The target is a heme-binding protein, and the binder is a nanobody. The site is a largely hydrophobic surface formed by helices and a glycine-rich loop.

Target sequence: MRKIITHEAAFAALEAGAKKAREICEPSSLAIVDAGGNLLAFMRVDDAALATGDIAEGKAYTALALRSPTSNWLEIVQPGGALFGLEALGGKKPFVVFGGGLPVVTDGKVIGGVGVSGGPVDADVAIATAMTEALQISLA

Starting nanobody: QLQLVESGGGLVQAGGSMRLSCAASGSISSLVAGWHRQAPGKQRELVAAIINDLKFYDDSVKGRFTISRDNTKNTVYLQMNSLKVEDTAVYYCARLILGDDLKDYWGQGTQVTVSS

Modelled complex:
């Protein structure tokens, strides 16, 4: 049976991400996109900067579109790298090629993406990881 | 000794088509490649990328250019249709070649000239 991210699973993931953001004191925006790349759920935790919203959505979209954690691209998009300029190939908006976006994978297929923006990249990744773990539990 | 060999460039009239090739001399499968171009007086820009089986294009070439890969020939292609004078540039193939050091490799460049 094909799995989709339900709104119930998405809200549970937002709660898990918000809890993690509070635990590590990194106010953040949290985004989840569905398999089509459309925004499914969003939360800006209190005190997160306004700009973090668009960045979190971009990370969720990029993780889905490239089927990979957004941290994977950092080295190959440097000047002189084989994919320098990859950001501009995103179409409607630039790909976000630094960490904090994770694909949502079930049965070897990417069914969505999560994205987090607020603090240092390792904090963004930790919060996004909590979100994907909550999604895996909800979709099991 | 790993090298990338680009071919297929030349002179073509606007509205025409051309296919560029980028062959690798090694037996290493490359899953990441990009085609870049540099017009006179401009910075080099990435116009097409292939990542595993995913293909991405700059808006200026979308719908006209197609990147593809033939793993049996270890070659990456750029099919260019509906060429415009603005596409005139030196085109460079870049590939991430899996090896001990995981390095980016670049071809020598091939000139594409589109005349009106």

Residues are numbered sequentially along each chain, not by an antibody scheme. The target offers nonpolar side chains at Leu66, Trp73, Ile76, Leu83, Leu86, Leu89 and Phe95, a positive charge at Arg67, and loop backbone from Gly80 to Ala82. All structures and outcomes here are computed predictions, judged at the binding interface, rather than measurements. Each step edits the incumbent, the best nanobody so far.

## Step 1: Position 54

Changing leucine 54 to glutamate in CDR2 lowers predicted affinity. Leu54 lies against target Leu66 and Arg67, whereas the variant cannot be placed reliably. Losing nonpolar contact may be the cost, and the starting design remains the incumbent.

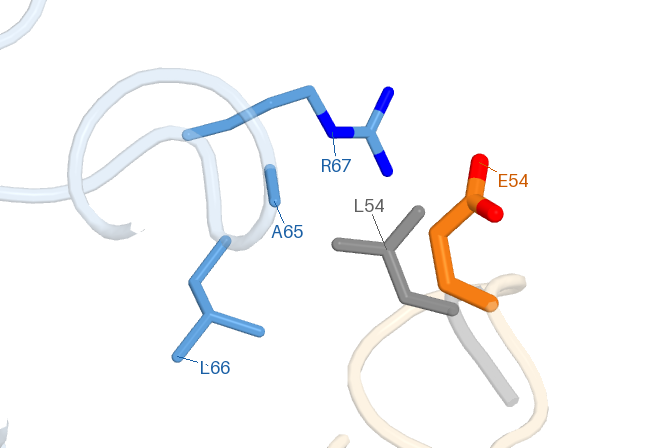
Leucine 54 to glutamate near target Ala65, Leu66 and Arg67, with the old side chain gray, the new one orange and target residues blue. Each close-up shows one of several predicted models, with close polar atoms joined by dashes; the discussion ignores those that don't recur across predictions.

## Step 2: Positions 51 and 56

Two CDR2 edits, isoleucine 51 to glutamate and phenylalanine 56 to leucine, reduce predicted binding. Ile51 meets target Trp73, Leu83 and Leu86, while Phe56 meets target Leu66, Leu89 and Phe95. The new pose is uncertain. Burying a charge is a plausible penalty, though neither edit is isolated.

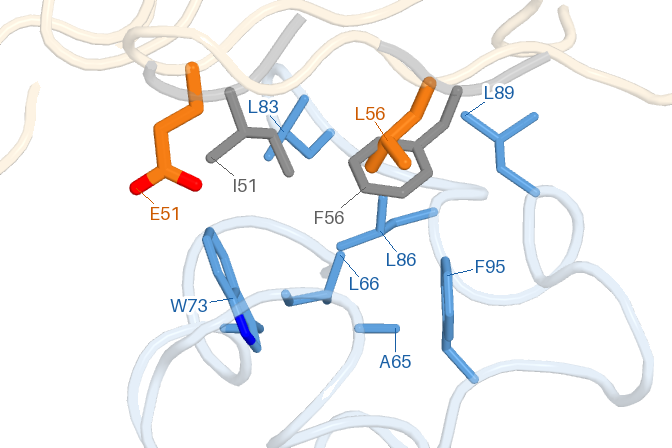
Isoleucine 51 to glutamate and phenylalanine 56 to leucine, with target Leu66, Trp73, Leu83 and Leu89.

## Step 3: Positions 33 and 95

With alanine 33 to glycine in CDR1 and arginine 95 to aspartate in CDR3, the nanobody is less likely to bind, by the model. The original residues only graze target Leu83 and Ala82, respectively, yet no dependable pose emerges without them. One or both may support the nanobody's own structure.

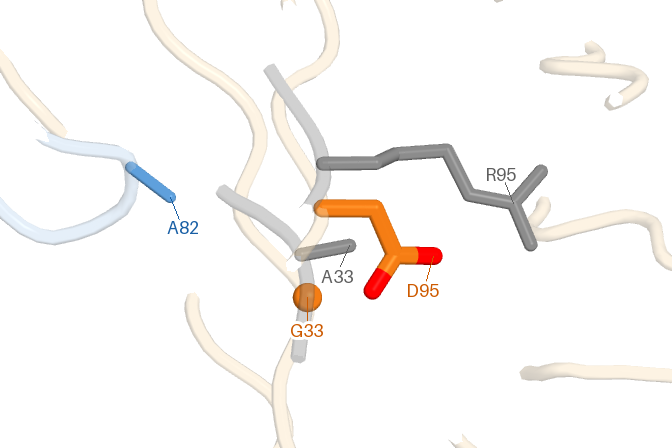
Alanine 33 to glycine and arginine 95 to aspartate, with target Ala82.

## Step 4: Position 101

Aspartate 101 to asparagine leaves predicted binding essentially unchanged. Neither residue makes a lasting target contact from this CDR3 position, and the edit is not kept.

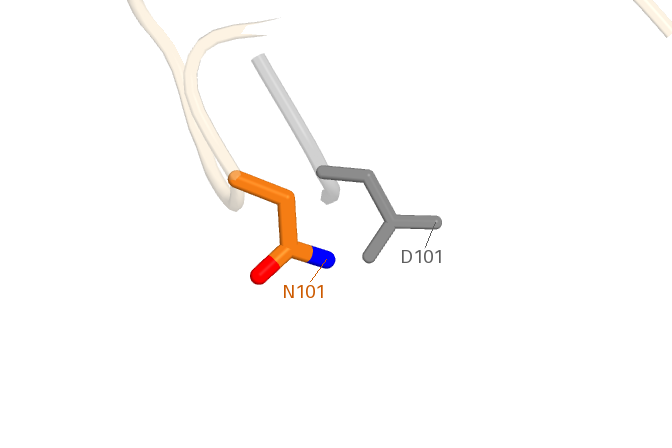
Aspartate 101 to asparagine, with no target residue close enough to draw.

## Step 5: Positions 58 and 102

Aspartate 58 to methionine in CDR2, with leucine 102 to serine in CDR3, improves predicted binding. Position 58 brushes target Leu89 before and after, and position 102 has no steady partner in either design, so the contacts do not explain the gain. Both edits enter the incumbent.

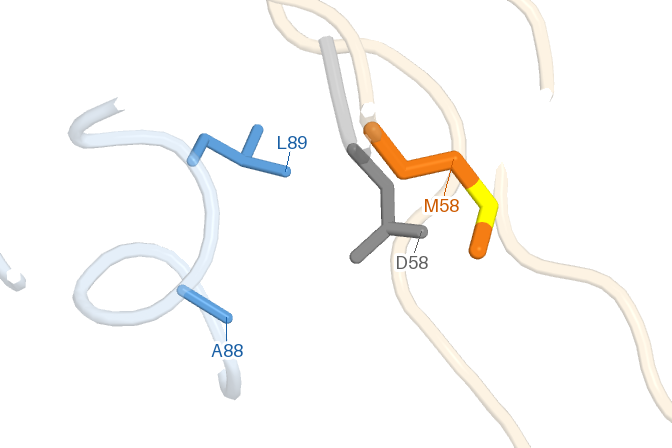
Aspartate 58 to methionine beside target Ala88 and Leu89.

## Step 6: Position 57

Tyrosine 57 to tryptophan in CDR2 gives lower predicted affinity. Both rings make only glancing contact with target Leu89, leaving the cause unclear. Tyr57 stays.

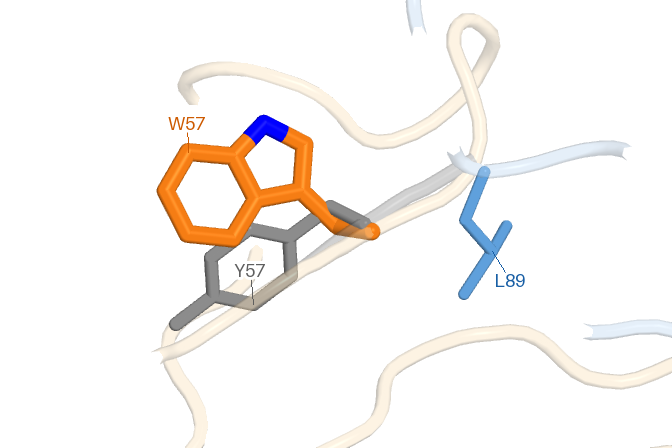
Tyrosine 57 to tryptophan beside target Leu89.

## Step 7: Positions 56 and 57

Phenylalanine 56 to valine, with tyrosine 57 to methionine, greatly reduces predicted binding. Phe56 spans target Leu66, Leu89 and Phe95, and Tyr57 grazes that same Leu89, but the variant has no reliable placement. Valine may be too short for this patch, although the methionine could also contribute.

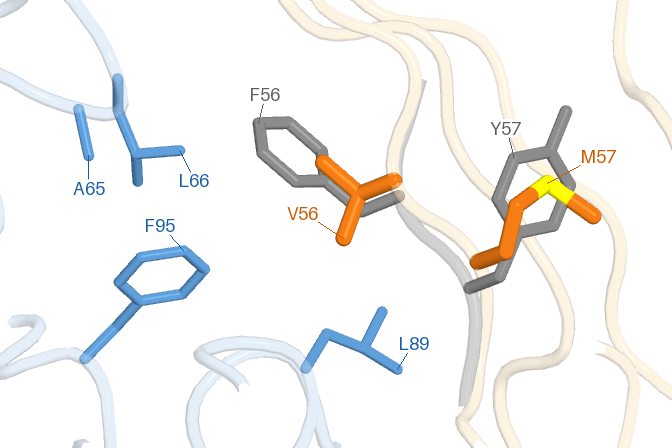
Phenylalanine 56 to valine and tyrosine 57 to methionine, with target Leu66, Leu89 and Phe95.

## Step 8: Positions 34 and 57

After glycine 34 to alanine in CDR1 and tyrosine 57 to phenylalanine, predicted binding is about the same. Both positions still touch the target only lightly. Binder Leu98 gains contact with target Ile76, while binder Leu46 loses target Leu83 and Leu86, and binder Asp104 loses its packing against target Ala82. These shifts may offset one another, and neither edit is kept.

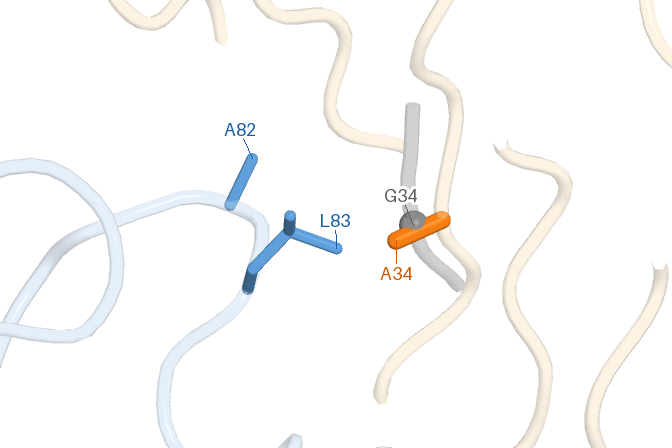
Glycine 34 to alanine beside target Ala82 and Leu83.

## Step 9: Position 104

Aspartate 104 to serine in CDR3 makes the nanobody more likely to bind, by the model. Both residues rest against target Gly81 and Ala82 and hydrogen bond to the latter's backbone. Serine probably does the same job without the cost of stripping water from a charge. It joins the incumbent.

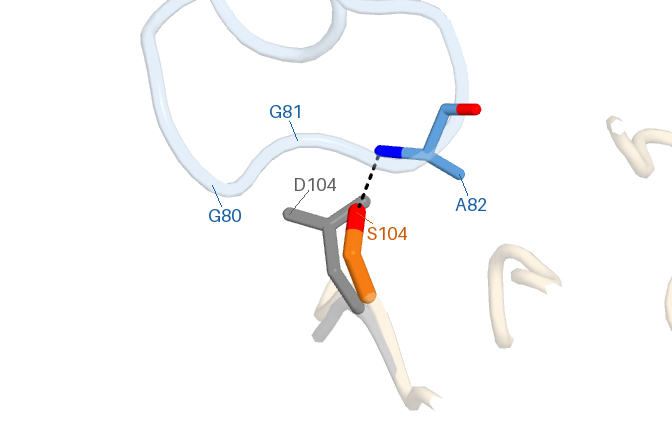
Aspartate 104 to serine beside target Gly80, Gly81 and Ala82.

## Step 10: Position 32

With valine 32 to leucine in CDR1, predicted affinity is much lower. Val32 sits against target Leu83, and the variant's pose is uncertain. Since both side chains are hydrophobic, the likely problem is leucine's extra length or different branching.

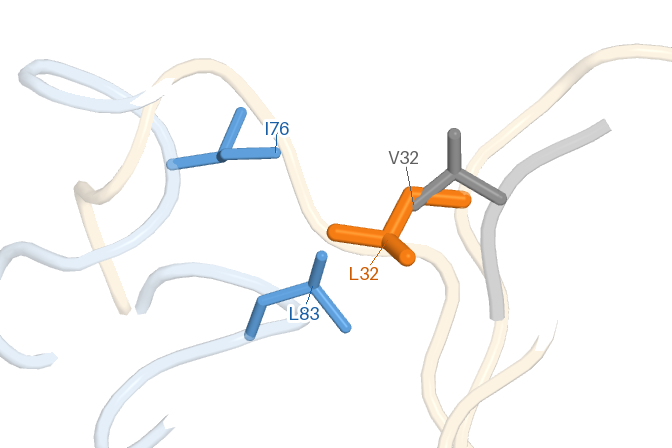
Valine 32 to leucine, laid onto the earlier design's pose, with target Ile76 and Leu83.

## Step 11: Position 49

Alanine 49 to phenylalanine in CDR2 sharply reduces predicted binding. Ala49 just reaches target Leu83 and Leu89, and no convincing complex emerges with the ring. A light contact need not mean spare room: this space may suit only a small residue.

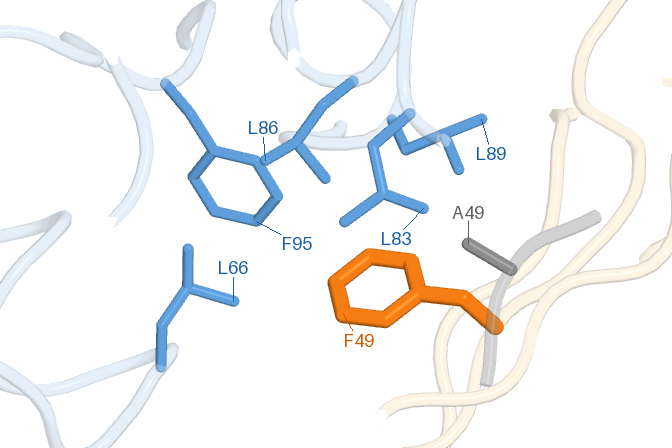
Alanine 49 to phenylalanine among target Leu83, Leu86 and Leu89.

## Step 12: Positions 34 and 49

Glycine 34 to leucine, with alanine 49 to leucine, leaves the nanobody far less likely to bind, by the model. Both small residues skim target Leu83, and the variant cannot be positioned with confidence. Added bulk at either site could hold the surfaces apart.

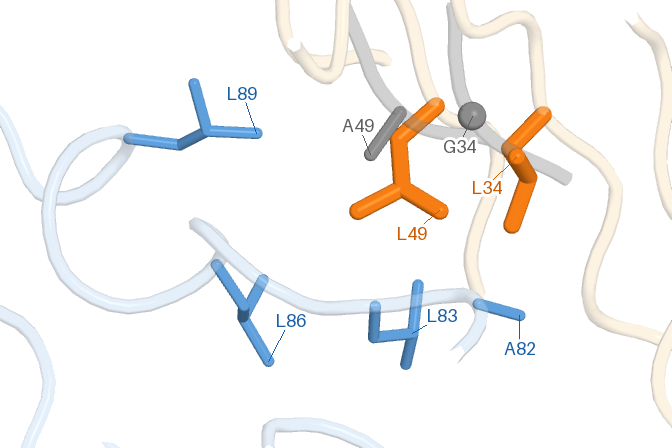
Glycine 34 to leucine and alanine 49 to leucine, with target Ala82, Leu83, Leu86 and Leu89.

## Step 13: Position 54

Leucine 54 to tryptophan gives much lower predicted affinity. The ring keeps contact with target Arg67 but loses target Leu66, and binder Leu46 parts from target Gly85. The larger side chain may fit poorly enough to shift the interface.

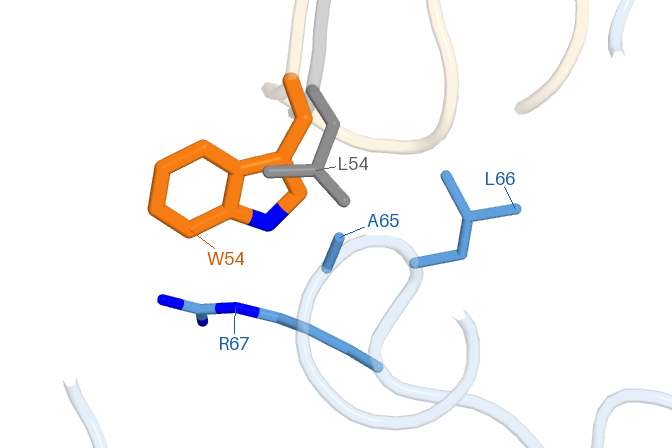
Leucine 54 to tryptophan beside target Ala65, Leu66 and Arg67.

## Step 14: Position 54

Leucine 54 to glutamate, now made on the current incumbent, again reduces predicted binding. This time Glu54 forms a salt bridge with target Arg67, but leucine's packing against target Leu66 and Arg67 is gone. The ion pair apparently does not repay that loss, so Leu54 stays.

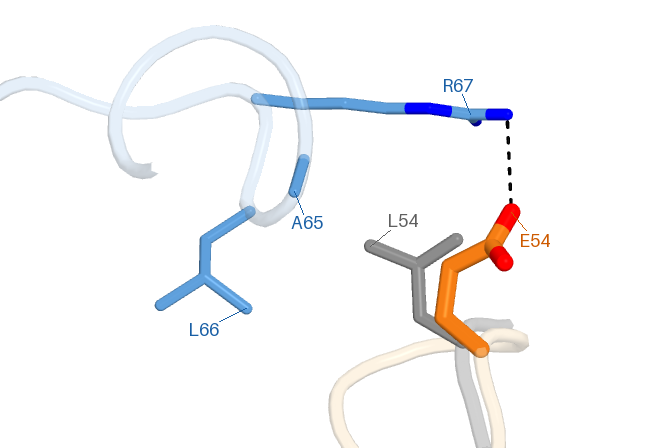
Leucine 54 to glutamate beside target Ala65, Leu66 and Arg67.

## Step 15: Position 51

Isoleucine 51 to methionine lowers predicted affinity. Methionine retains target Trp73, Leu83 and Leu86 and also reaches target Leu66, so contacts alone do not explain the result. Its flexible chain may cost more to hold still than branched isoleucine.

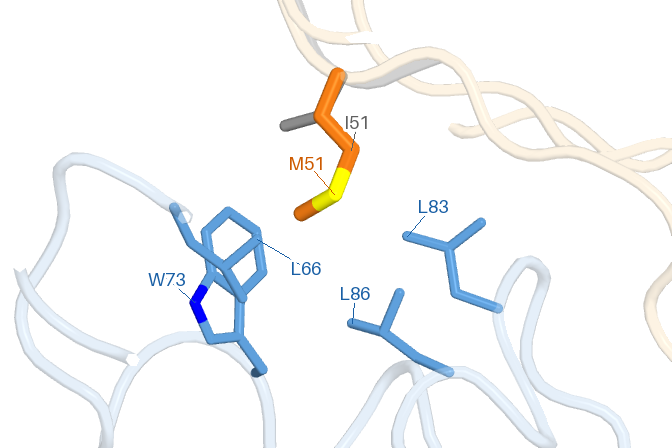
Isoleucine 51 to methionine among target Leu66, Trp73, Leu83 and Leu86.

## Step 16: Positions 56 and 96

Phenylalanine 56 to leucine, with leucine 96 to glycine in CDR3, gives higher predicted affinity. Leu56 keeps target Leu89 and Phe95 but releases target Leu66. Gly96 only grazes target Ile76 and Ala82, where Leu96 pressed against the former, and binder Leu98 now settles onto target Trp73 and Ile76. Meanwhile, binder Ile51 loses target Leu86, and binder Leu54 loses target Arg67.

Glycine may let CDR3 bring Leu98 inward, but the gain belongs to the pair. Both edits are carried forward.

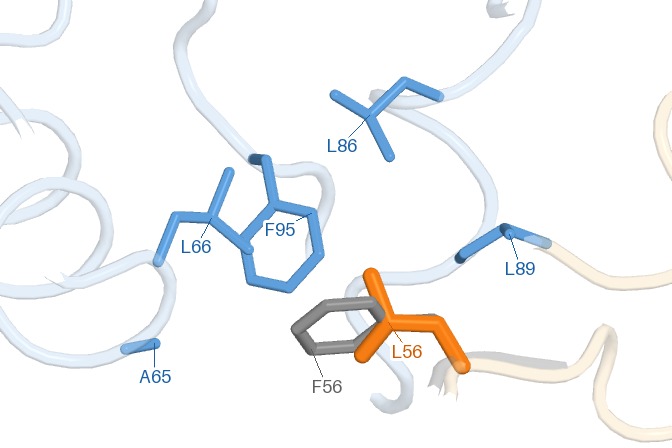
Phenylalanine 56 to leucine near target Leu66, Leu89 and Phe95.

## Step 17: Positions 55 and 96

Lysine 55 to proline in CDR2, with glycine 96 to isoleucine, reduces predicted binding. Position 55 has no stable target contact either way. Ile96 meets target Ile76, while binder Leu98 loses both that residue and target Trp73. This suggests that positions 96 and 98 compete for space, though proline could also strain CDR2.

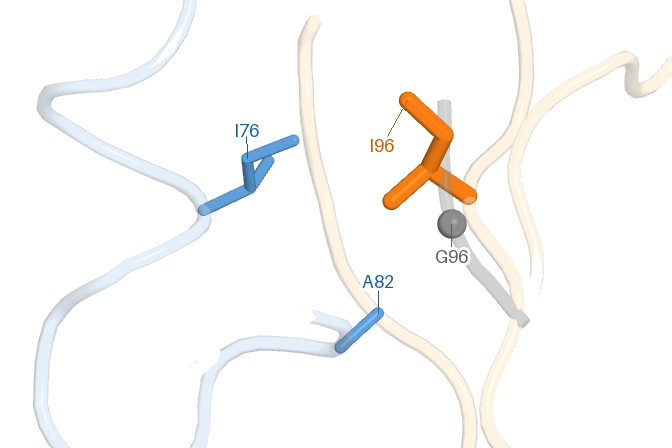
Glycine 96 to isoleucine beside target Ile76 and Ala82.

## Step 18: Positions 49 and 98

With alanine 49 to tryptophan and leucine 98 to tyrosine, predicted affinity is far lower. Trp49 presses on target Leu83, and Tyr98 adds target Asn72 to leucine's contacts. Binder Val32 reaches target Ile76, and binder Gly99 forms a backbone-to-backbone hydrogen bond with target Asn72, but binder Leu46 loses target Gly85. Crowding at position 49 may outweigh the additions, consistent with step 11. Neither edit is kept.

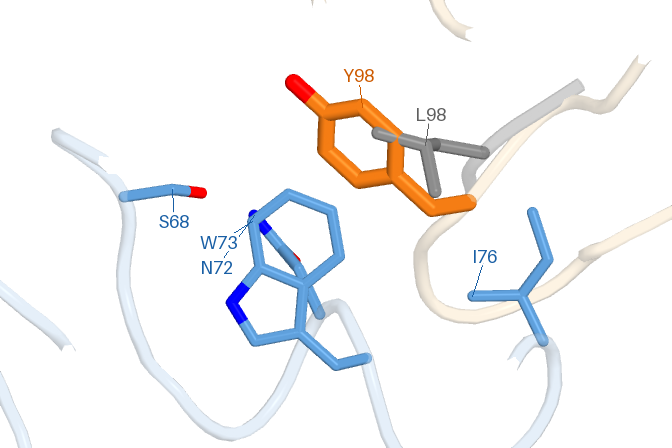
Leucine 98 to tyrosine near target Asn72, Trp73 and Ile76.

## The resulting design

The best design is the incumbent from step 16, with much higher predicted affinity than the start. It carries phenylalanine 56 to leucine, aspartate 58 to methionine, leucine 96 to glycine, leucine 102 to serine and aspartate 104 to serine. Its interface is confidently predicted and includes a hydrogen bond from binder Ser102 to target Glu75, which is not evident at step 5.

Final sequence: QLQLVESGGGLVQAGGSMRLSCAASGSISSLVAGWHRQAPGKQRELVAAIINDLKLYMDSVKGRFTISRDNTKNTVYLQMNSLKVEDTAVYYCARGILGDDSKSYWGQGTQVTVSS

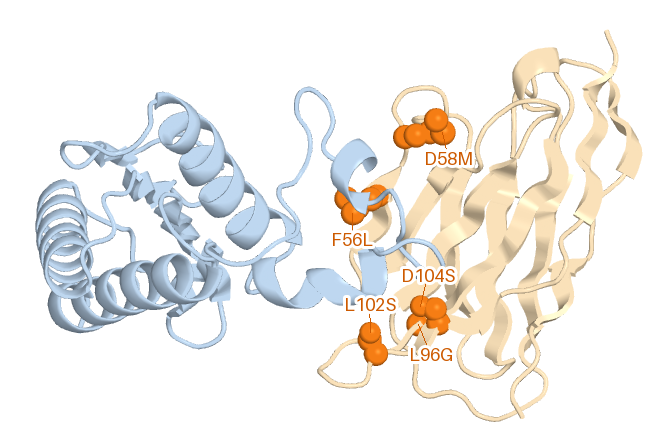
The final complex, with the target pale blue, the binder pale orange and side chains that differ from the start as orange spheres.

The predictions favor medium-sized hydrophobic side chains over the target's nonpolar surface. Binder Val32, Leu46 and Ile51 gather around target Leu83. Binder Leu54 covers target Leu66, binder Leu56 covers target Leu89 and Phe95, and binder Leu98 covers target Trp73 and Ile76.

Along the target loop, the favored design uses neutral hydrogen bonding groups: binder His36 and Ser104 engage the backbone of target Ala82, and binder Trp106 that of target Gly80. Binder Asp53 supplies a salt bridge to target Arg67. Of these four positions, only 104 is tested by an edit.

The predictions also favor small residues at binder position 49 and, on the weaker evidence of paired edits, at 34 and 96. They argue against lengthening Val32, replacing Ile51 with methionine, putting tryptophan at 54 or 57, or trading Leu54 for a negative charge, even when the substitution adds a contact.